User: The target is a CRM domain-containing protein from Pseudomonadota: MNPIEKKKLKAQAHPLKPVVMIGQSGLTPAVLKEINVALDAHELIKVKIRAERDERTVISEQICTETQAELVQSVGQVAVIYRKNPKK

The starting binder is a nanobody: EVQLVESGGGVVQPGGSLRLSCVASRIPVPIPLMAWYRQTPGNQRDWLATILITGRAAYADSVKGRFTVSRDNAKNTVYLQMNSLRPEDTALYYCRDRFGGYWGQGTLVTVSS

Computed backbone of the complex, before any changes:
């Protein structure tokens, strides 16, 4: 993703609300399925990650690896991720 | 169902080192997210470190520079190397599968002179 695309996606993400939350149960297969469904439907989503700051970073990396999404930004406990759906 | 077994706890003097192991079994693939926690009586379990399948890790501020987490995916094992141990590091140490949410039974570390 080039810097121009990333800046555009950050602006588009600003008004969005988190659609998935990762809590005490962790990054489970059920949560990953929910993220994949949301990425297919919306391409650009917010995921709230309730963990210590440094742990949030590695959890965000794992989410992007598992879903093949790109990290657009992290603000507080929220990760903004993007995955293009070619069927749209 | 995943089974996690910690080992390597014991008694050490202040300034000493210990290496803890956590072996995961009853799972066909390495666990994507493994974490270490510790607990003293009457308190919640404190997060110490989390390690990805790739070896990338994150640490709590209280242990940065003293503790190192690593893993051997062929053995489905995660390690916690603890250096420069202090009396306040005395605790029951747990590993946790952060992907599936499972806990081990814990291994006791005592740091005393």
């Amino acid at each position: 993703m080039n810097p121009i695309e990333k800046k555009k996606l950050k602006a588009q993400a600003h008004p969005l609300k988190p659609v998935v939350m990762i809590g005490q149960s962790g990054l489970t297969p059920a949560v990953l399925k929910e993220i994949n469904v949301a990425l297919d439907a919306h391409e650009l989503i917010k995921v709230k990650i309730r963990a210590e700051r440094d742990e949030r970073t590695v959890i965000s990396e794992q989410i992007c690896t598992e879903t093949q999404a790109e990290l657009v930004q992290s603000v507080g406990q929220v990760a903004v991720i993007y995955r293009k759906n070619p069927k749209k | 169902e995943v089974q996690l077994v910690e080992s390597g706890g014991g008694v050490v003097q202040p300034g000493g080192s210990l290496r803890l192991s956590c072996v995961a079994s009853r799972i066909p693939v390495p666990i994507p997210l493994m974490a270490w926690y510790r607990q003293t009586p009457g308190n919640q379990r404190d997060w110490l470190a989390t390690i990805l399948i790739t070896g990338r890790a994150a640490y709590a501020d209280s242990v940065k520079g003293r503790f190192t987490v690593s893993r051997d995916n062929a053995k489905n094992t995660v390690y916690l190397q603890m250096n420069s141990l202090r009396p306040e590091d005395t605790a029951l140490y747990y590993c946790r599968d952060r992907f599936g949410g499972y806990w081990g039974q814990g291994t006791l570390v005592t740091v005393s002179s």

How does it sit on the target?

Reply: CDR2 lies against a target helix. Numbering each chain sequentially, binder T50 hydrogen-bonds to target E55, binder L52 and A58 rest on target V58, and binder R56 forms a salt bridge with target E61. CDR3 holds the target loop around Q24 and L27. The structures, and every gain, loss or lack of change, are computed rather than measured.

User: What happens with L52→I, A58→R, Y59→H and R98→A in the binder?

Reply: Predicted affinity decreases sharply, so the starting design remains the template. Its R98 makes a salt bridge with target E55 and a backbone hydrogen bond with target L27. Alanine cannot keep the bridge, but the mutant has no reliable pose to show which substitution matters.

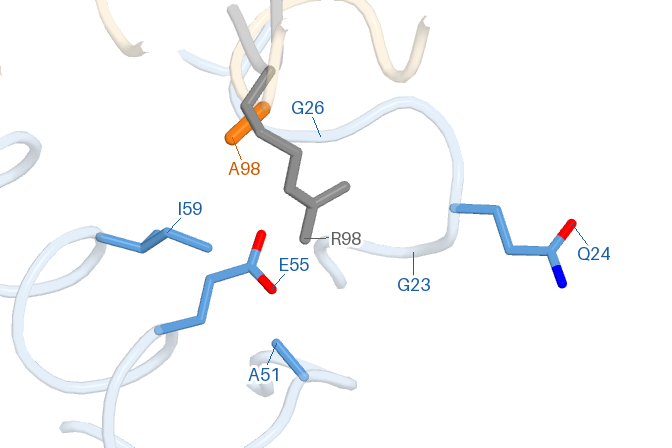
R98→A near target Q24 and E55, with the old side chain gray, the new one orange and target residues blue. The close-ups each come from a single predicted structure, whose polar contacts are dashed; the text counts only contacts that most of the models share.

User: What about L33→F with R98→D?

Reply: Predicted affinity falls steeply. In CDR1, L33 lies against target L27 and Q62. Phenylalanine may crowd them, and aspartate may repel target E55, though the mutant's placement is uncertain.

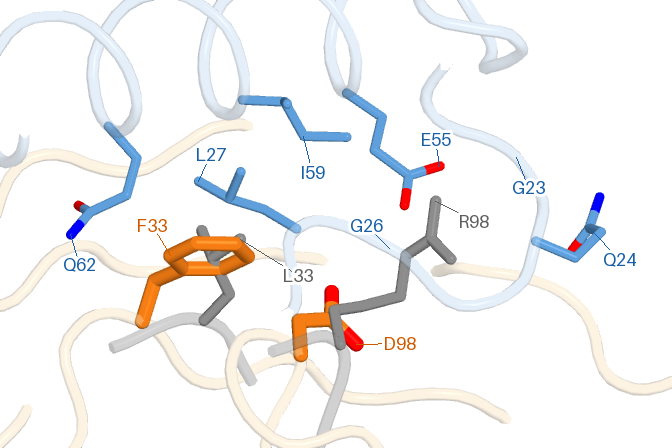
R98→D and L33→F near target L27, E55 and Q62.

User: And R56→K, A58→G, Y59→F and F99→L?

Reply: Predicted affinity decreases. Lysine could alter the bridge to target E61, and leucine offers less surface than F99 for target L27, P29 and L32. Without a dependable pose, both ideas are conjecture.

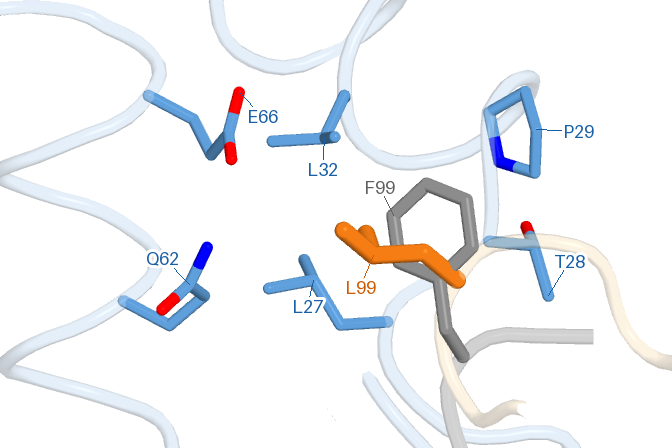
F99→L near target L27, P29 and L32.

User: What do R98→L and F99→Y do?

Reply: They bring a large decrease in predicted affinity. Tyrosine keeps an aromatic ring in CDR3, while leucine removes the charge that pairs with target E55. The mutant cannot be placed confidently, leaving the cause open.

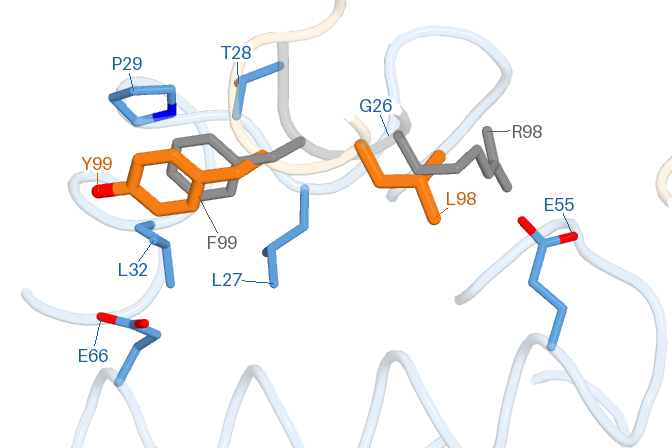
R98→L and F99→Y near target L27, P29 and E55.

User: How about L33→I, A58→G, R98→K and F99→E?

Reply: Predicted affinity is about unchanged, and the template stays. Binder I33 keeps leucine's contacts, and K98 keeps the bridge to target E55 but loses the backbone bond. Binder E99 gives up the ring's packing and sits near the like-charged target E66. Perhaps in compensation, target D54 gains a backbone hydrogen bond with binder Y59 and is no longer close to the acidic binder D61.

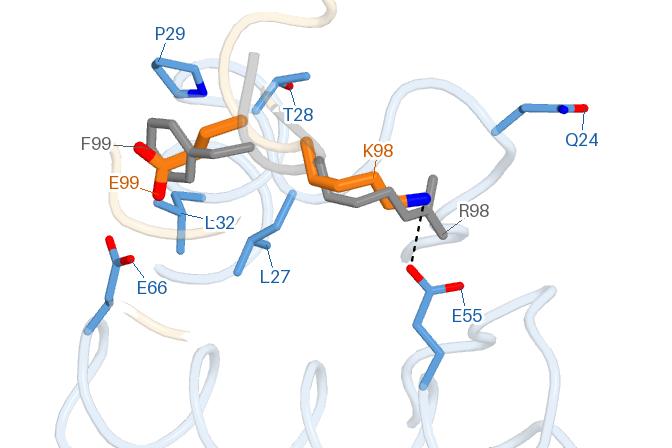
R98→K and F99→E near target L27, E55 and E66.

User: And R96→N with R98→D?

Reply: Predicted affinity drops heavily. Binder R96 hydrogen-bonds to the backbone of target Q24, which asparagine may not reach, and aspartate would face the acidic target E55. No trustworthy pose confirms either effect.

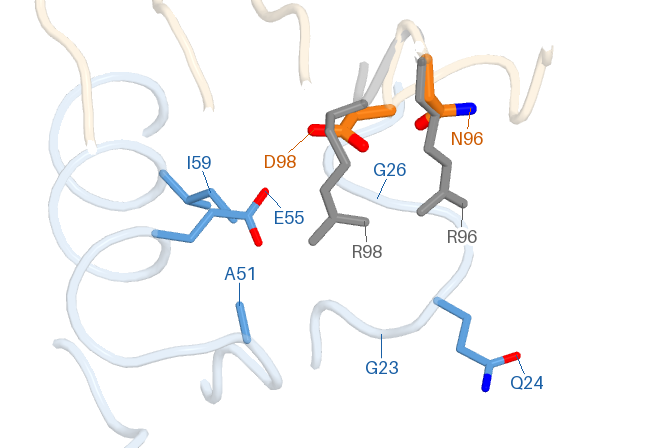
R98→D and R96→N laid onto the template's pose, near target Q24 and E55.

User: What about L33→I, A58→G, R98→L and F99→Y?

Reply: Predicted affinity increases greatly, and this mutant becomes the template. Binder L98 loses the salt bridge but keeps the backbone bond to target L27, while binder Y99 rests on target P29 and L32. Binder I33 and G58 only graze the target. Target D54 again gains the bond with binder Y59 and escapes binder D61, perhaps because glycine lets CDR2 settle differently.

The CDR3 pair alone lowers predicted affinity, so its value depends on I33, G58 or both.

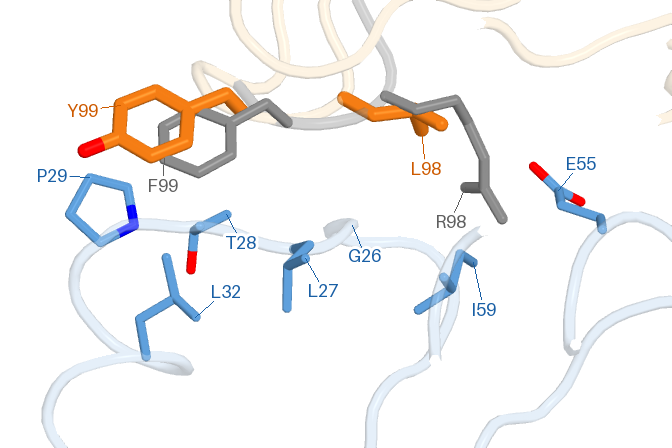
R98→L and F99→Y near target L27, P29 and L32.

User: What follows from A57→T and R96→S?

Reply: A large decrease in predicted affinity follows. Binder A57 only brushes target V58, whereas serine is probably too short to replace arginine's bond to target Q24. The pose is unresolved, and neither substitution is isolated.

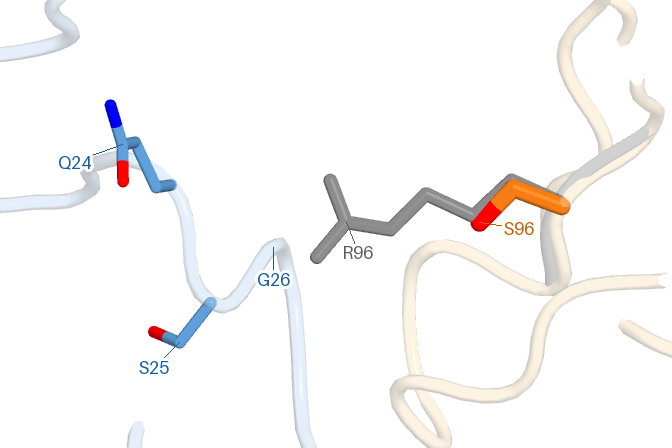
R96→S laid onto the template's pose, near target Q24, S25 and G26.

User: And L52→I with L98→V?

Reply: Predicted affinity decreases markedly. Binder I52 keeps contact with target V58 and Q62 and adds target E61. However, binder V98 loses the backbone bond to target L27, and framework W47 loses its hydrogen bond to target E55. Both new side chains branch near the backbone, which may disturb the geometry these bonds need.

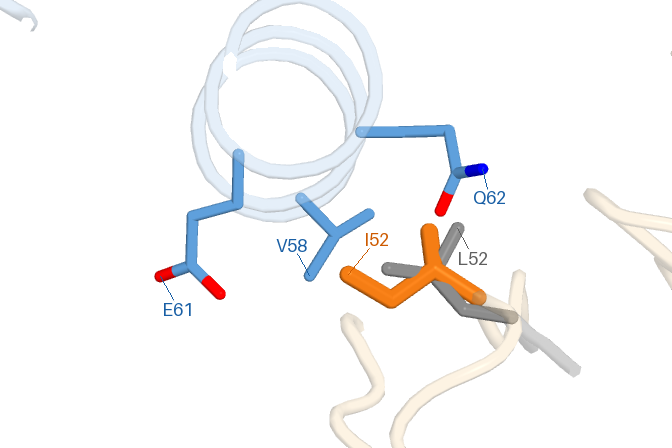
L52→I near target V58, E61 and Q62.

User: How do R56→D, G58→F, Y99→R and G101→Q fare?

Reply: Predicted affinity is far lower. Aspartate would oppose target E61 where arginine attracts it, and binder R99 would bring charge to the nonpolar target P29 and L32. These are inferences from the template, since the mutant has no convincing pose.

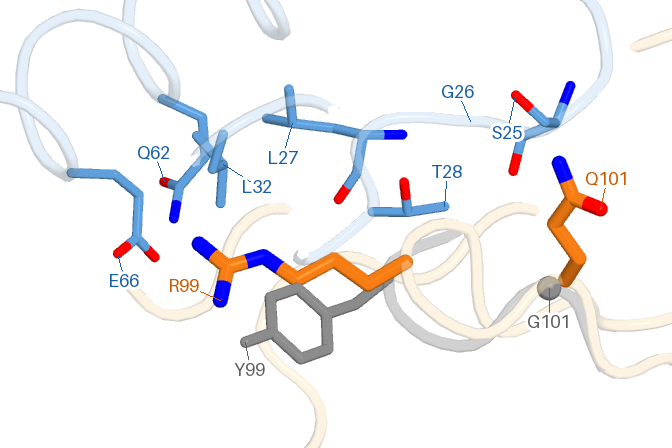
Y99→R and G101→Q laid onto the template's pose, near target S25 and L32.

User: And L52→R, R56→E, Y99→V and G101→H?

Reply: Predicted affinity decreases strongly. Placement is uncertain, but glutamate cannot bridge to target E61, valine lacks the ring covering target P29, and arginine may fit poorly against target V58.

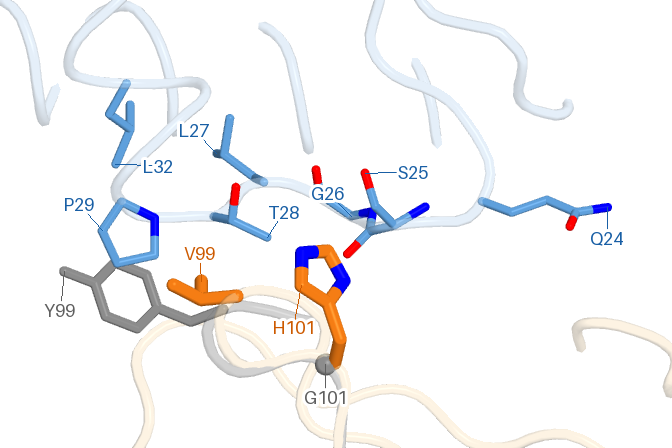
Y99→V and G101→H laid onto the template's pose, near target S25, P29 and L32.

User: What about V29→S with L52→G?

Reply: Predicted affinity increases, and both substitutions enter the template. Binder position 29 makes no lasting target contact before or after. Glycine gives up most of leucine's contact with target V58 and Q62, but binder T50 now meets target V58, and binder I33 nestles against target I59 and Q62. Removing bulk may let those neighbours close in, although an indirect effect of serine remains possible.

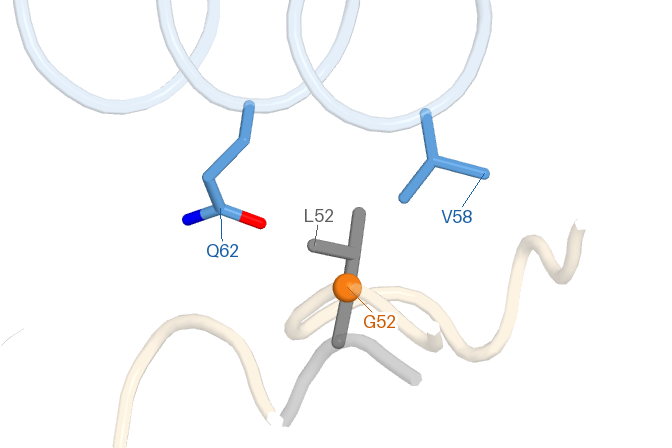
L52→G near target V58 and Q62.

User: And G52→M with Y99→V?

Reply: Predicted affinity falls sharply. Methionine restores bulk beside the target helix, while valine removes the ring from target P29 and L32. Either could matter, and no clear pose distinguishes them.

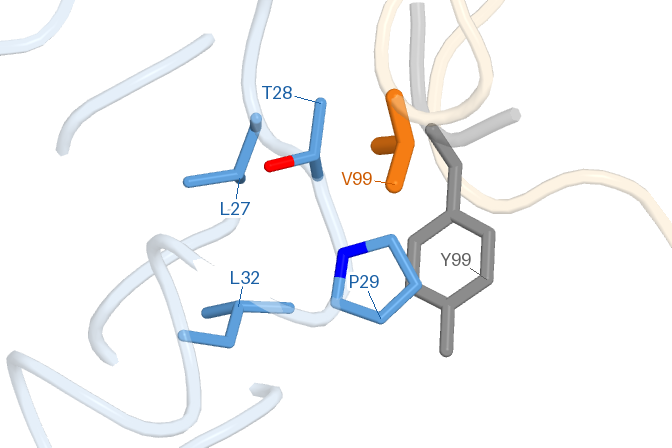
Y99→V laid onto the template's pose, near target P29 and L32.

User: What happens with I51→M, G52→A, I53→L and L98→F?

Reply: There is a large decrease in predicted affinity. Binder F98 keeps the backbone bond and adds packing against target G26, L27 and I59. CDR2, however, loses hydrogen bonds from its positions 53, 54 and 59 to target Q62, E61 and D54, respectively. That loosening plausibly outweighs the added packing.

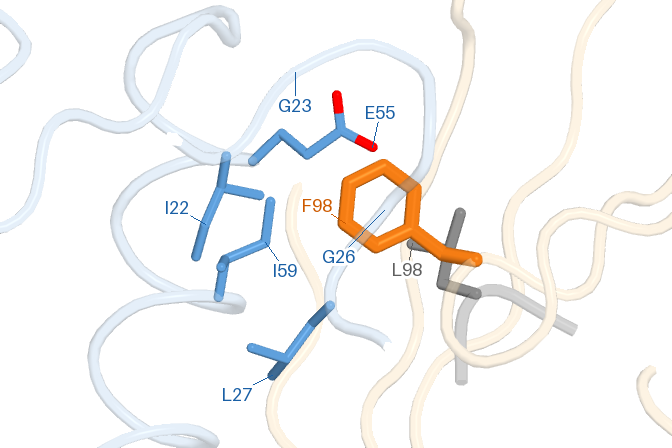
L98→F near target G26, L27 and I59.

User: How about P32→L with G58→A?

Reply: Predicted affinity drops steeply. Binder P32 skims target Q62 and E66, and binder G58 skims target D54 and V58. Such light contacts do not explain the loss, and the pose is unreliable. Proline and glycine may matter for backbone shape.

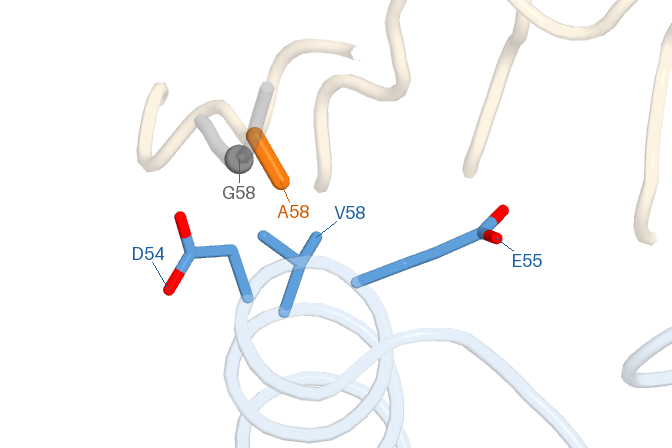
G58→A near target D54, E55 and V58.

User: And R56→V, G58→N, L98→V and Y99→F?

Reply: Predicted affinity decreases greatly. Binder R56 stretches along target T57, V58 and E61, and valine offers neither its reach nor its charge. Binder V98 may also disturb the bond to target L27, but this mutant cannot be reliably positioned.

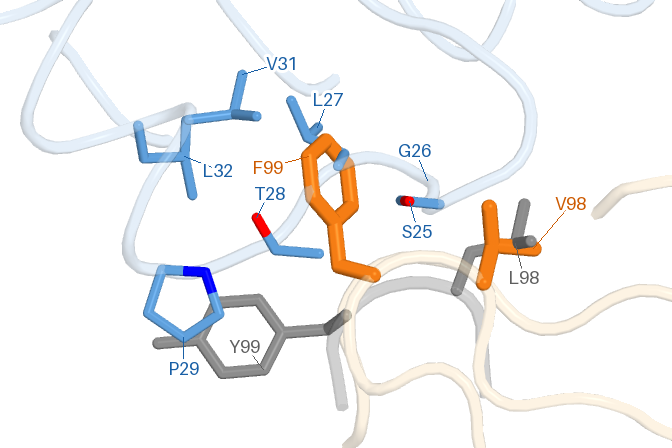
Y99→F and L98→V laid onto the template's pose, near target L27, P29 and L32.

User: What do Y59→N and R96→I do?

Reply: They lower predicted affinity sharply. Binder N59 loses the backbone bond to target D54, binder I96 loses the bond to target Q24, and framework W47 no longer hydrogen-bonds to target E55. The hold on both helix and loop appears to suffer.

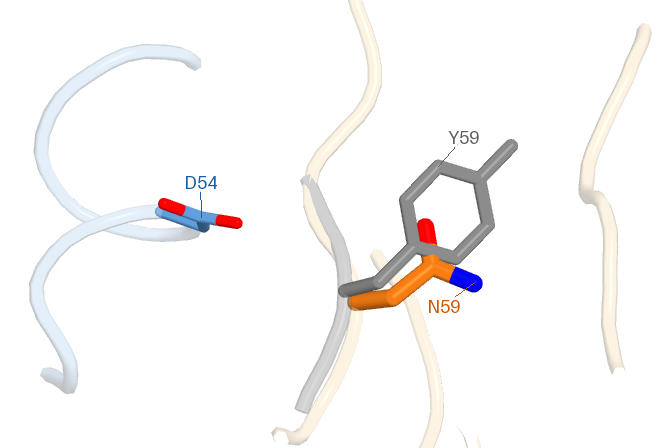
Y59→N near target D54.

User: And P32→L, G58→N, Y59→H and R96→L?

Reply: Predicted affinity shows a large decrease. Leucine's side chain cannot donate arginine's hydrogen bond to target Q24, and the CDR2 substitutions may shift the backbone near target D54. With the pose in doubt, their contributions are unknown.

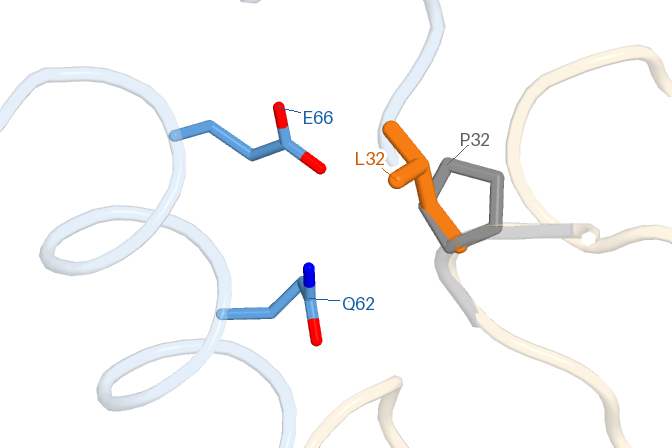
P32→L laid onto the template's pose, near target Q62 and E66.

User: Which design comes out best overall?

Reply: It carries V29→S, L33→I, L52→G, A58→G, R98→L and F99→Y: EVQLVESGGGVVQPGGSLRLSCVASRIPSPIPIMAWYRQTPGNQRDWLATIGITGRAGYADSVKGRFTVSRDNAKNTVYLQMNSLRPEDTALYYCRDLYGGYWGQGTLVTVSS

Its predicted affinity is far above the starting design's, and its modelled interface is moderately confident.

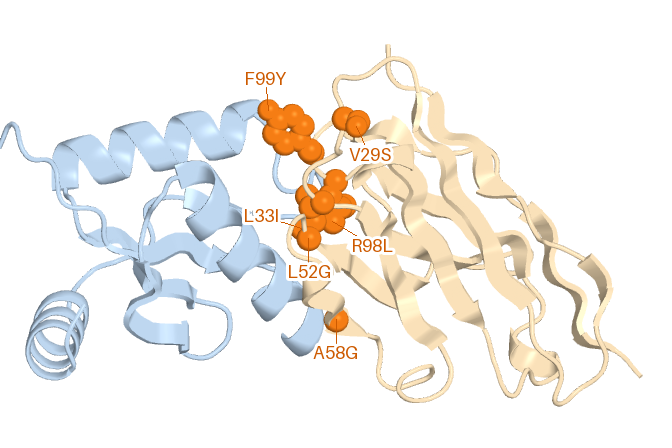
The final complex, with the target pale blue, the binder pale orange and side chains that differ from the start as orange spheres.

User: What does this target want from a binder?

Reply: Along the acidic helix, the predictions favor positive charges and hydrogen-bond partners. Binder R56 and T54 engage target E61, binder W47 and T50 engage target E55, and binder K64 pairs with target D54. Binder I53 and Y59 add backbone bonds to target Q62 and D54. Glycines at binder 52 and 58, together with I33, seem to allow a close fit.

In CDR3, they favor a long donor, R96, for the backbone of target Q24, and an aromatic Y99 over target P29 and L32. Binder L98 keeps the backbone bond to target L27, but the L98 and Y99 pair helps only in the company of I33 and G58.

The predictions weigh against acids at binder 56 or 98, valine at 98 or 99, replacing R96, and restoring bulk at 52 or 58. Because every mutant combines substitutions, these preferences are best read as features of a combination.